# Notebook: minibinder designs against an IPExxxVDY family protein

The target is an IPExxxVDY family protein from Cytophagales bacterium; the sequence may be one domain of it.

Target sequence: MQYRSFTSMVKRSKLQIDYEYDFRVVGLIAAIKEYKLAWALNKQLHWRFIKEADHVLDFKADQRLVISHFAYLREHTGFRLLKNRAVEHTGQSRPFLIPERKNYDYWLLVYGDPLPSEFTALLEDLNHINWIQYCKEEPLEDLRSKDNLII

Starting binder sequence: SSELYLFVYIDLDDEDIDEEELEELEKARKKAEEFVEERAGENPDTLVLKLFDLLEDIEEESDVKVKASVSEDEDGDIYFEVELKPDKRKKKKR

This is the structural model for those sequences.
């Protein structure tokens, strides 16, 4: 499956310093399979989420997390959908992408520095999706594990 | 008019897969392919939802893990892609 074009070309200016956190993040409570959520977002918001390679995190002590990952990226904007509970990991329990917020099922990363009104509209749109029970922006400064969201 | 295209493949690269596991994966693949063939002509969006239900049943009834991606092009055609692999967690629980 092709990327959503322009991935390597989205860096329009080398003068624009790419800090680690060039996104905002929304937590979603949605007790459904990730591919159903991605499809619902695509149909209701006219997005084009495509399954991407899993997000793999390697930690010390040979601990590894494999996180389901969808993306809909454009030149300067876009979204990533990450499942909070790992689909694969080393060990007996299923660890979380953001362990301090185990109540969320998914993280929606929002790129492109949206205007406040655009972000408010996004939250409203998410709230109207039947399978999403709850959504809330989590300030990155409140997340100890925020580095796990960097792809 | 729009169409639904189903693509099912089995991921062998990162797994030690025995004959029984492979048979189970091939059974799941055939079940999905036959499911779509039997419903040729149905509304594609409705078929997507039925496929979701089928995939969940497959995961619940067998030692198979399902990854899926569903996309729609400019012409309204739906590409339903499914990757099947052994669910080693279920076998470990036994």

All structures and all effects on binding given here come out of a structure prediction model; none has been measured at the bench.

## p.Lys67Glu

Position 67 lies on the binder's second strand, where Lys67 forms a salt bridge with target Asp54. The swap reverses its charge.

What happens to predicted binding with p.Lys67Glu is that it goes up, so the swap is kept. Glu67 now sits near Asp54, a like charge. Elsewhere, binder Lys65 trades a hydrogen bond to the backbone of target Val87 for a salt bridge with target Glu88, while binder Lys85 loses its own salt bridge with Glu88. These contacts don't explain the gain.

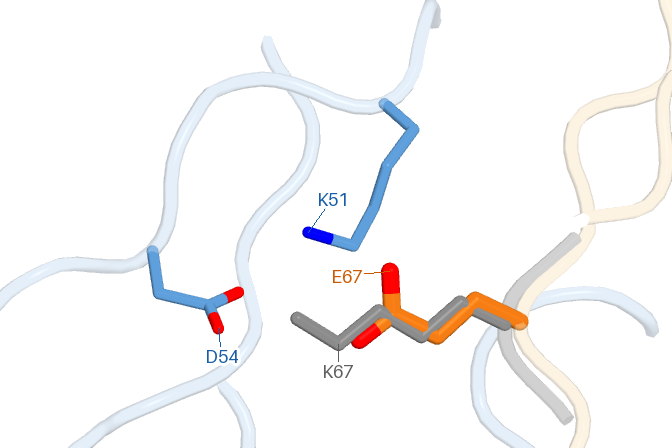
Close-up of p.Lys67Glu with target residues Lys51 and Asp54; the old side chain is gray, the new one orange and the target blue. Throughout, dashed lines are the polar contacts of just the one model drawn; the text goes by what most predictions agree on, which may be fewer bonds.

## p.Leu55Phe + p.Ser69Asp

Leu55, on the binder's second helix, only grazes target Tyr35. Ser69, on the second strand, packs against target Lys51 and hydrogen-bonds to its backbone. Both change in this design.

The double variant is thought to leave this binder far less able to bind the target, and the best design so far stands. Yet Phe55 still grazes Tyr35, and Asp69 keeps both contacts with Lys51. The contacts give no reason for the drop, nor do they show which swap matters more.

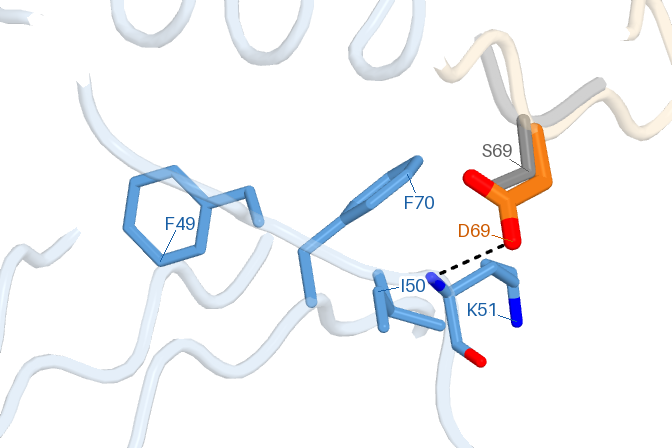
Close-up of p.Ser69Asp with target residues Phe49, Ile50, Lys51 and Phe70.

## p.Leu49Phe + p.Glu72Thr

Leu49, on the second helix, rests against target Trp131. Glu72, on the second strand, packs against target Trp39 and forms a salt bridge with target Lys43.

The predicted affinity conferred by this pair trails that of the best design so far by a wide margin, and neither swap is kept. Phe49 still rests against Trp131, but Thr72 only grazes target Trp39 and Arg48. Uncharged threonine cannot pair with Lys43, which probably hurts, though Phe49 may contribute.

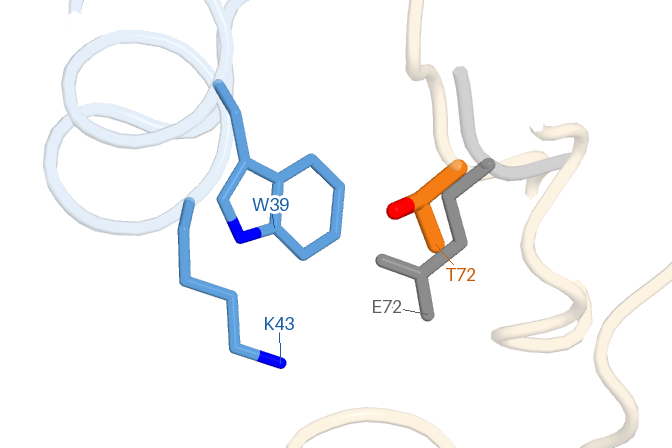
Close-up of p.Glu72Thr with target residues Trp39 and Lys43.

## p.Glu56Trp + p.Glu72Asp

Glu56, on the second helix, packs against target Lys33 and forms a salt bridge with target Lys36. Glu72 has the contacts with Trp39 and Lys43 described above.

What happens to predicted binding with this pair is that it goes down sharply; the best design so far is unchanged. The modelled complex is too uncertain to read new contacts. Tryptophan has no charge to offer the two lysines, a likely part of the trouble, but the share of Asp72 is unknown.

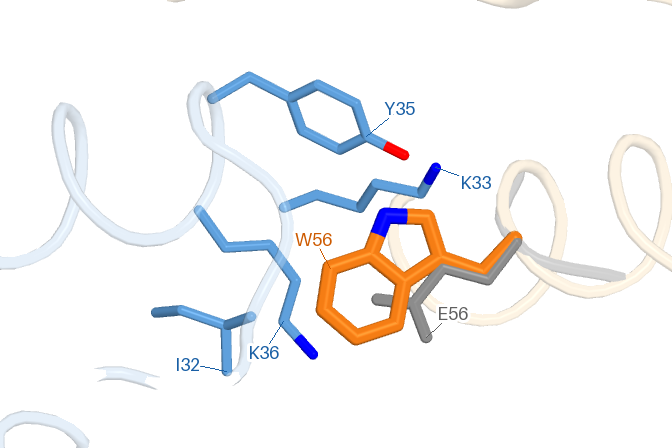
Close-up of p.Glu56Trp, laid onto the earlier design's pose, with target residues Ile32, Lys33, Tyr35 and Lys36.

## p.Leu49Glu + p.Glu56Leu

Here the second helix changes twice: Leu49, which rests against target Trp131, becomes acidic, and Glu56, which pairs with target Lys36, becomes greasy.

This variant is thought to leave the binder less able to bind the target, and it is set aside. Glu49 leaves Trp131 and only brushes Lys36. Leu56 still packs against Lys33 but has no salt bridge. One apolar contact and one charge pair are gone, a plausible cause that cannot be divided between the swaps.

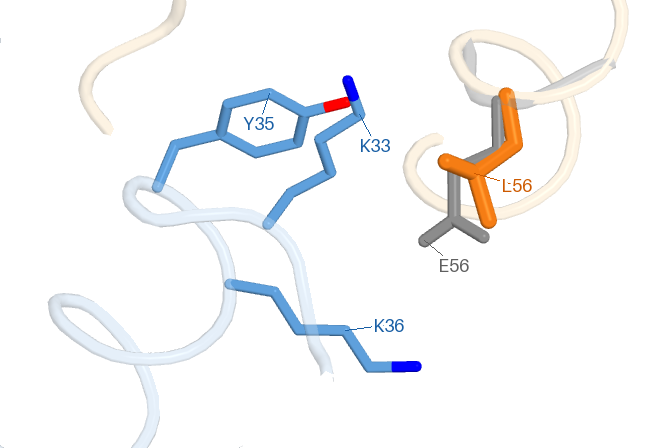
Close-up of p.Glu56Leu with target residues Lys33, Tyr35 and Lys36.

## p.Phe52Ser

Phe52, on the second helix, packs against target Tyr35, Lys36 and Trp39. This design replaces its large aromatic ring with a small polar group.

The modelled affinity conferred by p.Phe52Ser falls far short of that of the best design so far, which stays as it is. No trustworthy pose remains from which to read contacts. Serine is probably too small and too polar to replace the ring beside Tyr35 and Trp39.

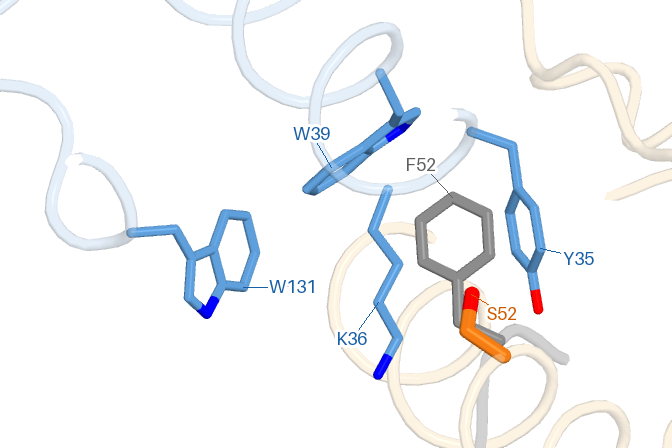
Close-up of p.Phe52Ser with target residues Tyr35, Lys36, Trp39 and Trp131.

## p.Glu56Met

Position 56 changes again, this time alone. Glu56 still packs against target Lys33 and pairs with target Lys36; methionine is similar in length but uncharged.

What happens to expected binding with p.Glu56Met is that it drops a long way, and Glu56 stays. The predicted pose is again too unsure to give contacts. With no second swap to share the blame, the lost negative charge is the likeliest reason.

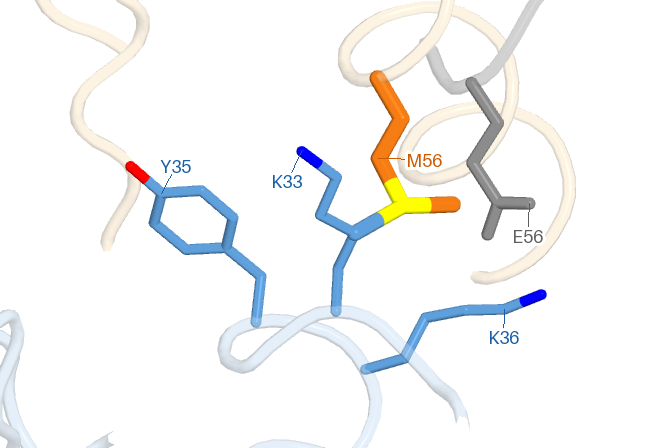
Close-up of p.Glu56Met with target residues Lys33, Tyr35 and Lys36.

## p.Asp45Met + p.Ser69Gln

Asp45, on the second helix, forms a salt bridge with target Lys43. Ser69 packs against target Lys51 and hydrogen-bonds to its backbone.

This design is predicted to be less able to bind the target, so neither swap carries forward. Met45 packs against target Trp39 and Lys43, Gln69 keeps its contacts with Lys51 and adds target Ile50, and binder Val66 now packs against target Tyr35. Extra packing may not repay the lost charge pair with Lys43, but the two swaps are not separated.

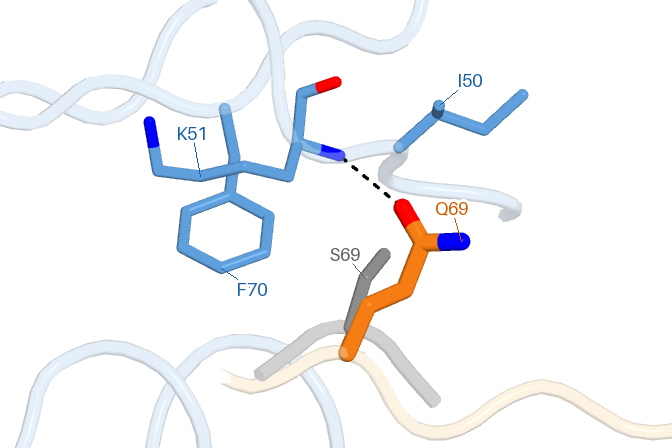
Close-up of p.Ser69Gln with target residues Ile50, Lys51 and Phe70.

## p.Glu59Gln + p.Val66Gly

Glu59, on the second helix, forms a salt bridge with target Lys33. Val66, on the second strand, lightly touches target Tyr35.

The computed affinity conferred by this pair is far below that of the best design so far, which stands. The model settles on no dependable pose. Glutamine is neutral and glycine has no side chain, so a charge pair and an apolar touch are both likely weakened; which counts more is open.

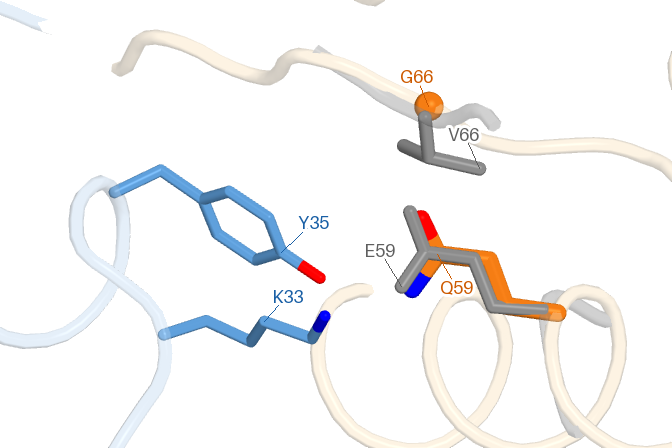
Close-up of p.Glu59Gln + p.Val66Gly, laid onto the earlier design's pose, with target residues Lys33 and Tyr35.

## p.Glu56Asp + p.Val70Ile

Glu56 packs against target Lys33 and pairs with target Lys36. Val70, on the second strand, packs against target Trp39. Both swaps are conservative: acid for acid, and apolar for slightly larger apolar.

What happens to predicted binding with this pair is that it goes up, and both swaps are kept. Asp56 holds the salt bridge with Lys36 but no longer packs against Lys33. Ile70 packs against Tyr35 as well as Trp39, and its backbone hydrogen-bonds to target Asn42. Val66 also packs against Tyr35. The added apolar contact may help, though the pair is untested singly.

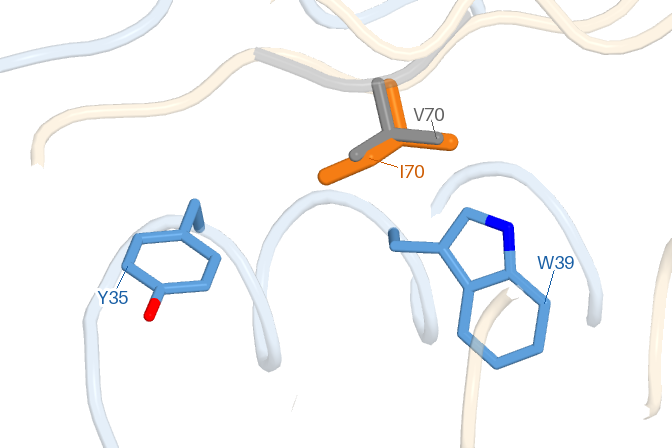
Close-up of p.Val70Ile with target residues Tyr35 and Trp39.

## p.Phe52Gln

In the updated design, Phe52 packs against target Tyr35, Lys36, Trp39 and Trp131. Glutamine is smaller than phenylalanine, and polar.

The p.Phe52Gln variant is thought to leave this binder much less able to bind the target, and Phe52 stays. Gln52 keeps Tyr35 and Lys36 but loses both tryptophans. Binder Glu72 gains packing on Trp39 and binder Phe80 on Tyr35, while Val66 loses Tyr35 and Ile70 its bond to Asn42. A polar side chain is probably a poor partner for this aromatic patch.

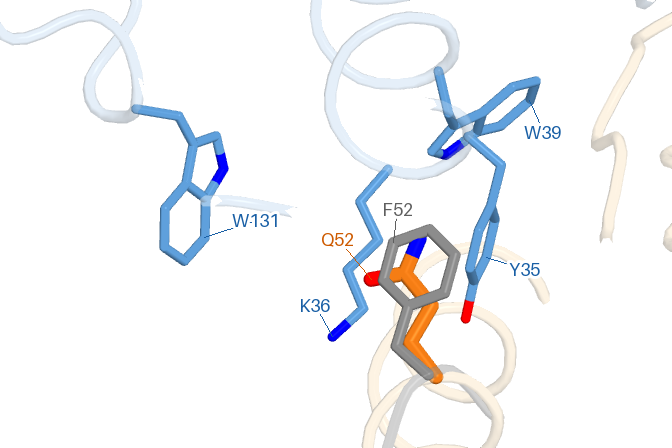
Close-up of p.Phe52Gln with target residues Tyr35, Lys36, Trp39 and Trp131.

## p.Ser71Leu + p.Arg89Glu

Ser71, on the second strand, only grazes target Ile50. Arg89, on the third helix, lightly touches target Val87 and His89.

The predicted affinity conferred by this pair exceeds that of the best design so far, and both swaps are carried forward. Leu71 packs against target Arg48 and Ile50, while Glu89 has no steady contact. Binder Glu67 now packs against Lys51, and Glu72 against Trp39. The larger apolar side chain at 71 is the likelier help, though the swaps are not tried apart.

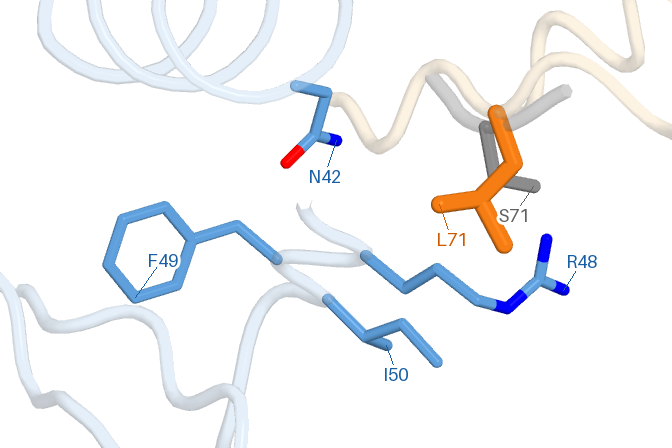
Close-up of p.Ser71Leu with target residues Asn42, Arg48, Phe49 and Ile50.

## p.Asp16Phe + p.Ile78Val

Asp16 sits in a loop with no steady target contact. Ile78, on the third strand, packs against target Trp39.

What happens to modelled binding with this pair is that it goes down, so the best design so far holds. Phe16 still touches nothing steadily. Val78 loses Trp39 and only grazes Arg48 and Ile50. The pose shifts: Asp45 and Leu49 move onto Trp39, while Val66 leaves Tyr35 and Glu67 leaves Lys51. The shorter side chain at 78 may be to blame, but Phe16 is not ruled out.

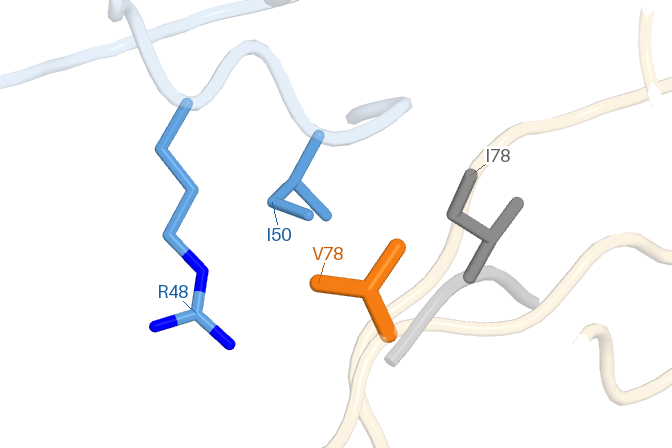
Close-up of p.Ile78Val, the old binder laid onto the new pose, with target residues Arg48 and Ile50.

## p.Glu67Gln + p.Ile78Thr

Glu67 packs against target Lys51, with the like charge of Asp54 close by. Ile78 packs against target Trp39.

This design is expected to be less able to bind the target, and neither swap is kept. Gln67 makes no steady contact, and Thr78 only grazes Arg48 and Ile50. The pose shifts again, with Val66 and Ile70 both losing Tyr35. Smaller, more polar threonine probably suits Trp39 poorly; the part played by Gln67 is unclear.

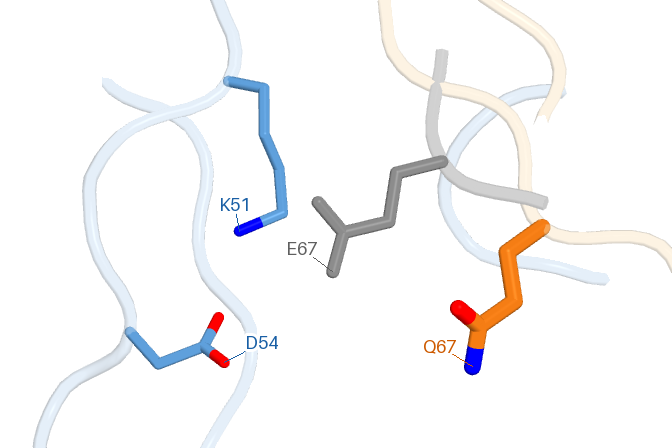
Close-up of p.Glu67Gln with target residues Lys51 and Asp54.

## p.Glu3Lys

Glu3 lies in a loop near the start of the binder, with no steady target contact. The swap reverses its charge.

The computed affinity conferred by p.Glu3Lys roughly equals that of the best design so far, which is left unchanged. Lys3 has no steady contact either, which fits the flat result.

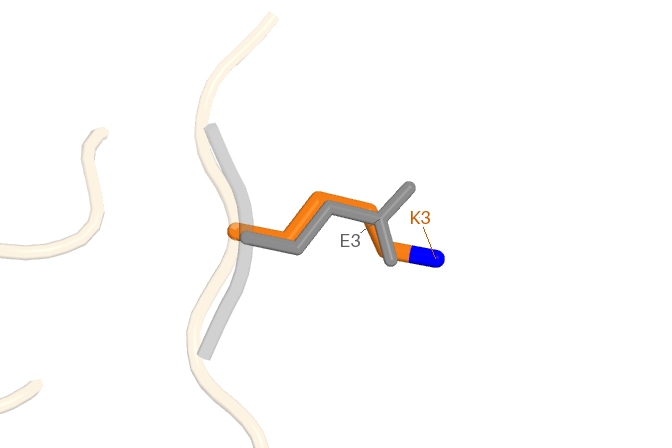
Close-up of p.Glu3Lys, with no target residue near enough to be drawn.

## p.Ser69Glu

Ser69 now packs against target Ile50 and hydrogen-bonds to the backbone of target Lys51. Glutamate is longer and negatively charged.

What happens to predicted binding with p.Ser69Glu is that it goes down, and Ser69 stays. Glu69 keeps both contacts and adds packing on Lys51. Its neighbors lose out, however: Glu67 leaves Lys51, Ile70 loses its backbone bond to Asn42, and Glu72 leaves Trp39. The larger side chain may crowd the strand's other contacts.

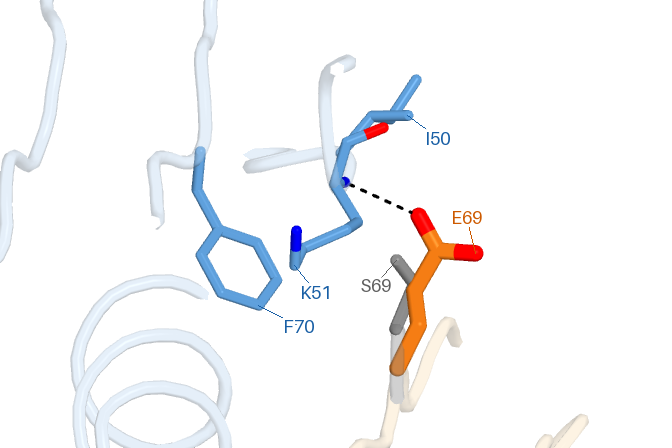
Close-up of p.Ser69Glu with target residues Ile50, Lys51 and Phe70.

## p.Val66Ala + p.Glu89Gln

Val66 packs against target Tyr35. Glu89, on the third helix, has no steady target contact.

The double variant is thought to leave this binder less able to bind the target, and it is not adopted. Ala66 loses Tyr35, though its backbone hydrogen-bonds to target Lys33. Gln89 still touches nothing steadily. The pose shifts, Phe52 loses Trp131, and Glu67 moves from Lys51 to Tyr35, near the like charge of target Glu34. Alanine's smaller side chain probably covers Tyr35 less well.

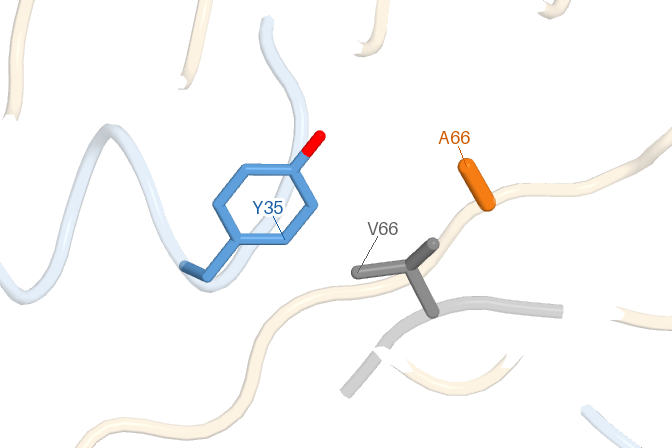
Close-up of p.Val66Ala with target residue Tyr35.

## The best design overall

The best design is the one carrying p.Glu56Asp + p.Lys67Glu + p.Val70Ile + p.Ser71Leu + p.Arg89Glu. It is predicted to bind far better than the starting design, and its modelled interface is confident.

Final binder sequence: SSELYLFVYIDLDDEDIDEEELEELEKARKKAEEFVEERAGENPDTLVLKLFDLLDDIEEESDVKVEASILEDEDGDIYFEVELKPDKEKKKKR

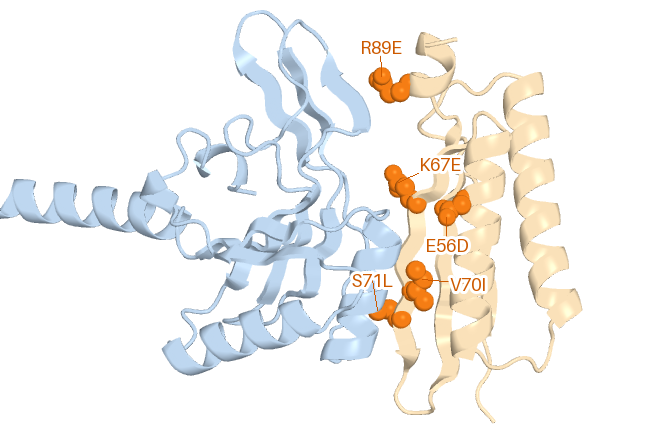
The whole final complex, with the target pale blue, the binder pale orange and the side chains that differ from the start shown as orange spheres.

## What this target wants from a binder

The predictions favor an apolar core facing target Tyr35, Trp39 and Trp131, ringed by acids that meet target lysines.

Phe52 is the clearest core position: serine and glutamine, each tried alone, are both predicted to cost a great deal. Around it, the predictions favor Leu49, Val66, Ile70, Leu71 and Ile78. Polar or smaller replacements at 49, 66 and 78 all fare worse, but always beside a second swap, so those lessons are less firm. So is the gain from Ile70 and Leu71.

On the second helix, an acid at 56 suits Lys33 and Lys36. Methionine alone is predicted to do great harm there, while aspartate is tolerated in a design that improves. Asp45 and Glu59, facing Lys43 and Lys33, and Glu72 on the second strand, also facing Lys43, look worth keeping, on evidence from paired swaps only.

Two strand positions call for care. At 67, glutamate is predicted to beat lysine despite sitting near Asp54, so a simple charge match misleads. At 69, small serine is favored: glutamate alone is worse, as are aspartate and glutamine in pairs, even though all three keep the bond to the backbone of Lys51. A kept contact is no guarantee of a kept affinity.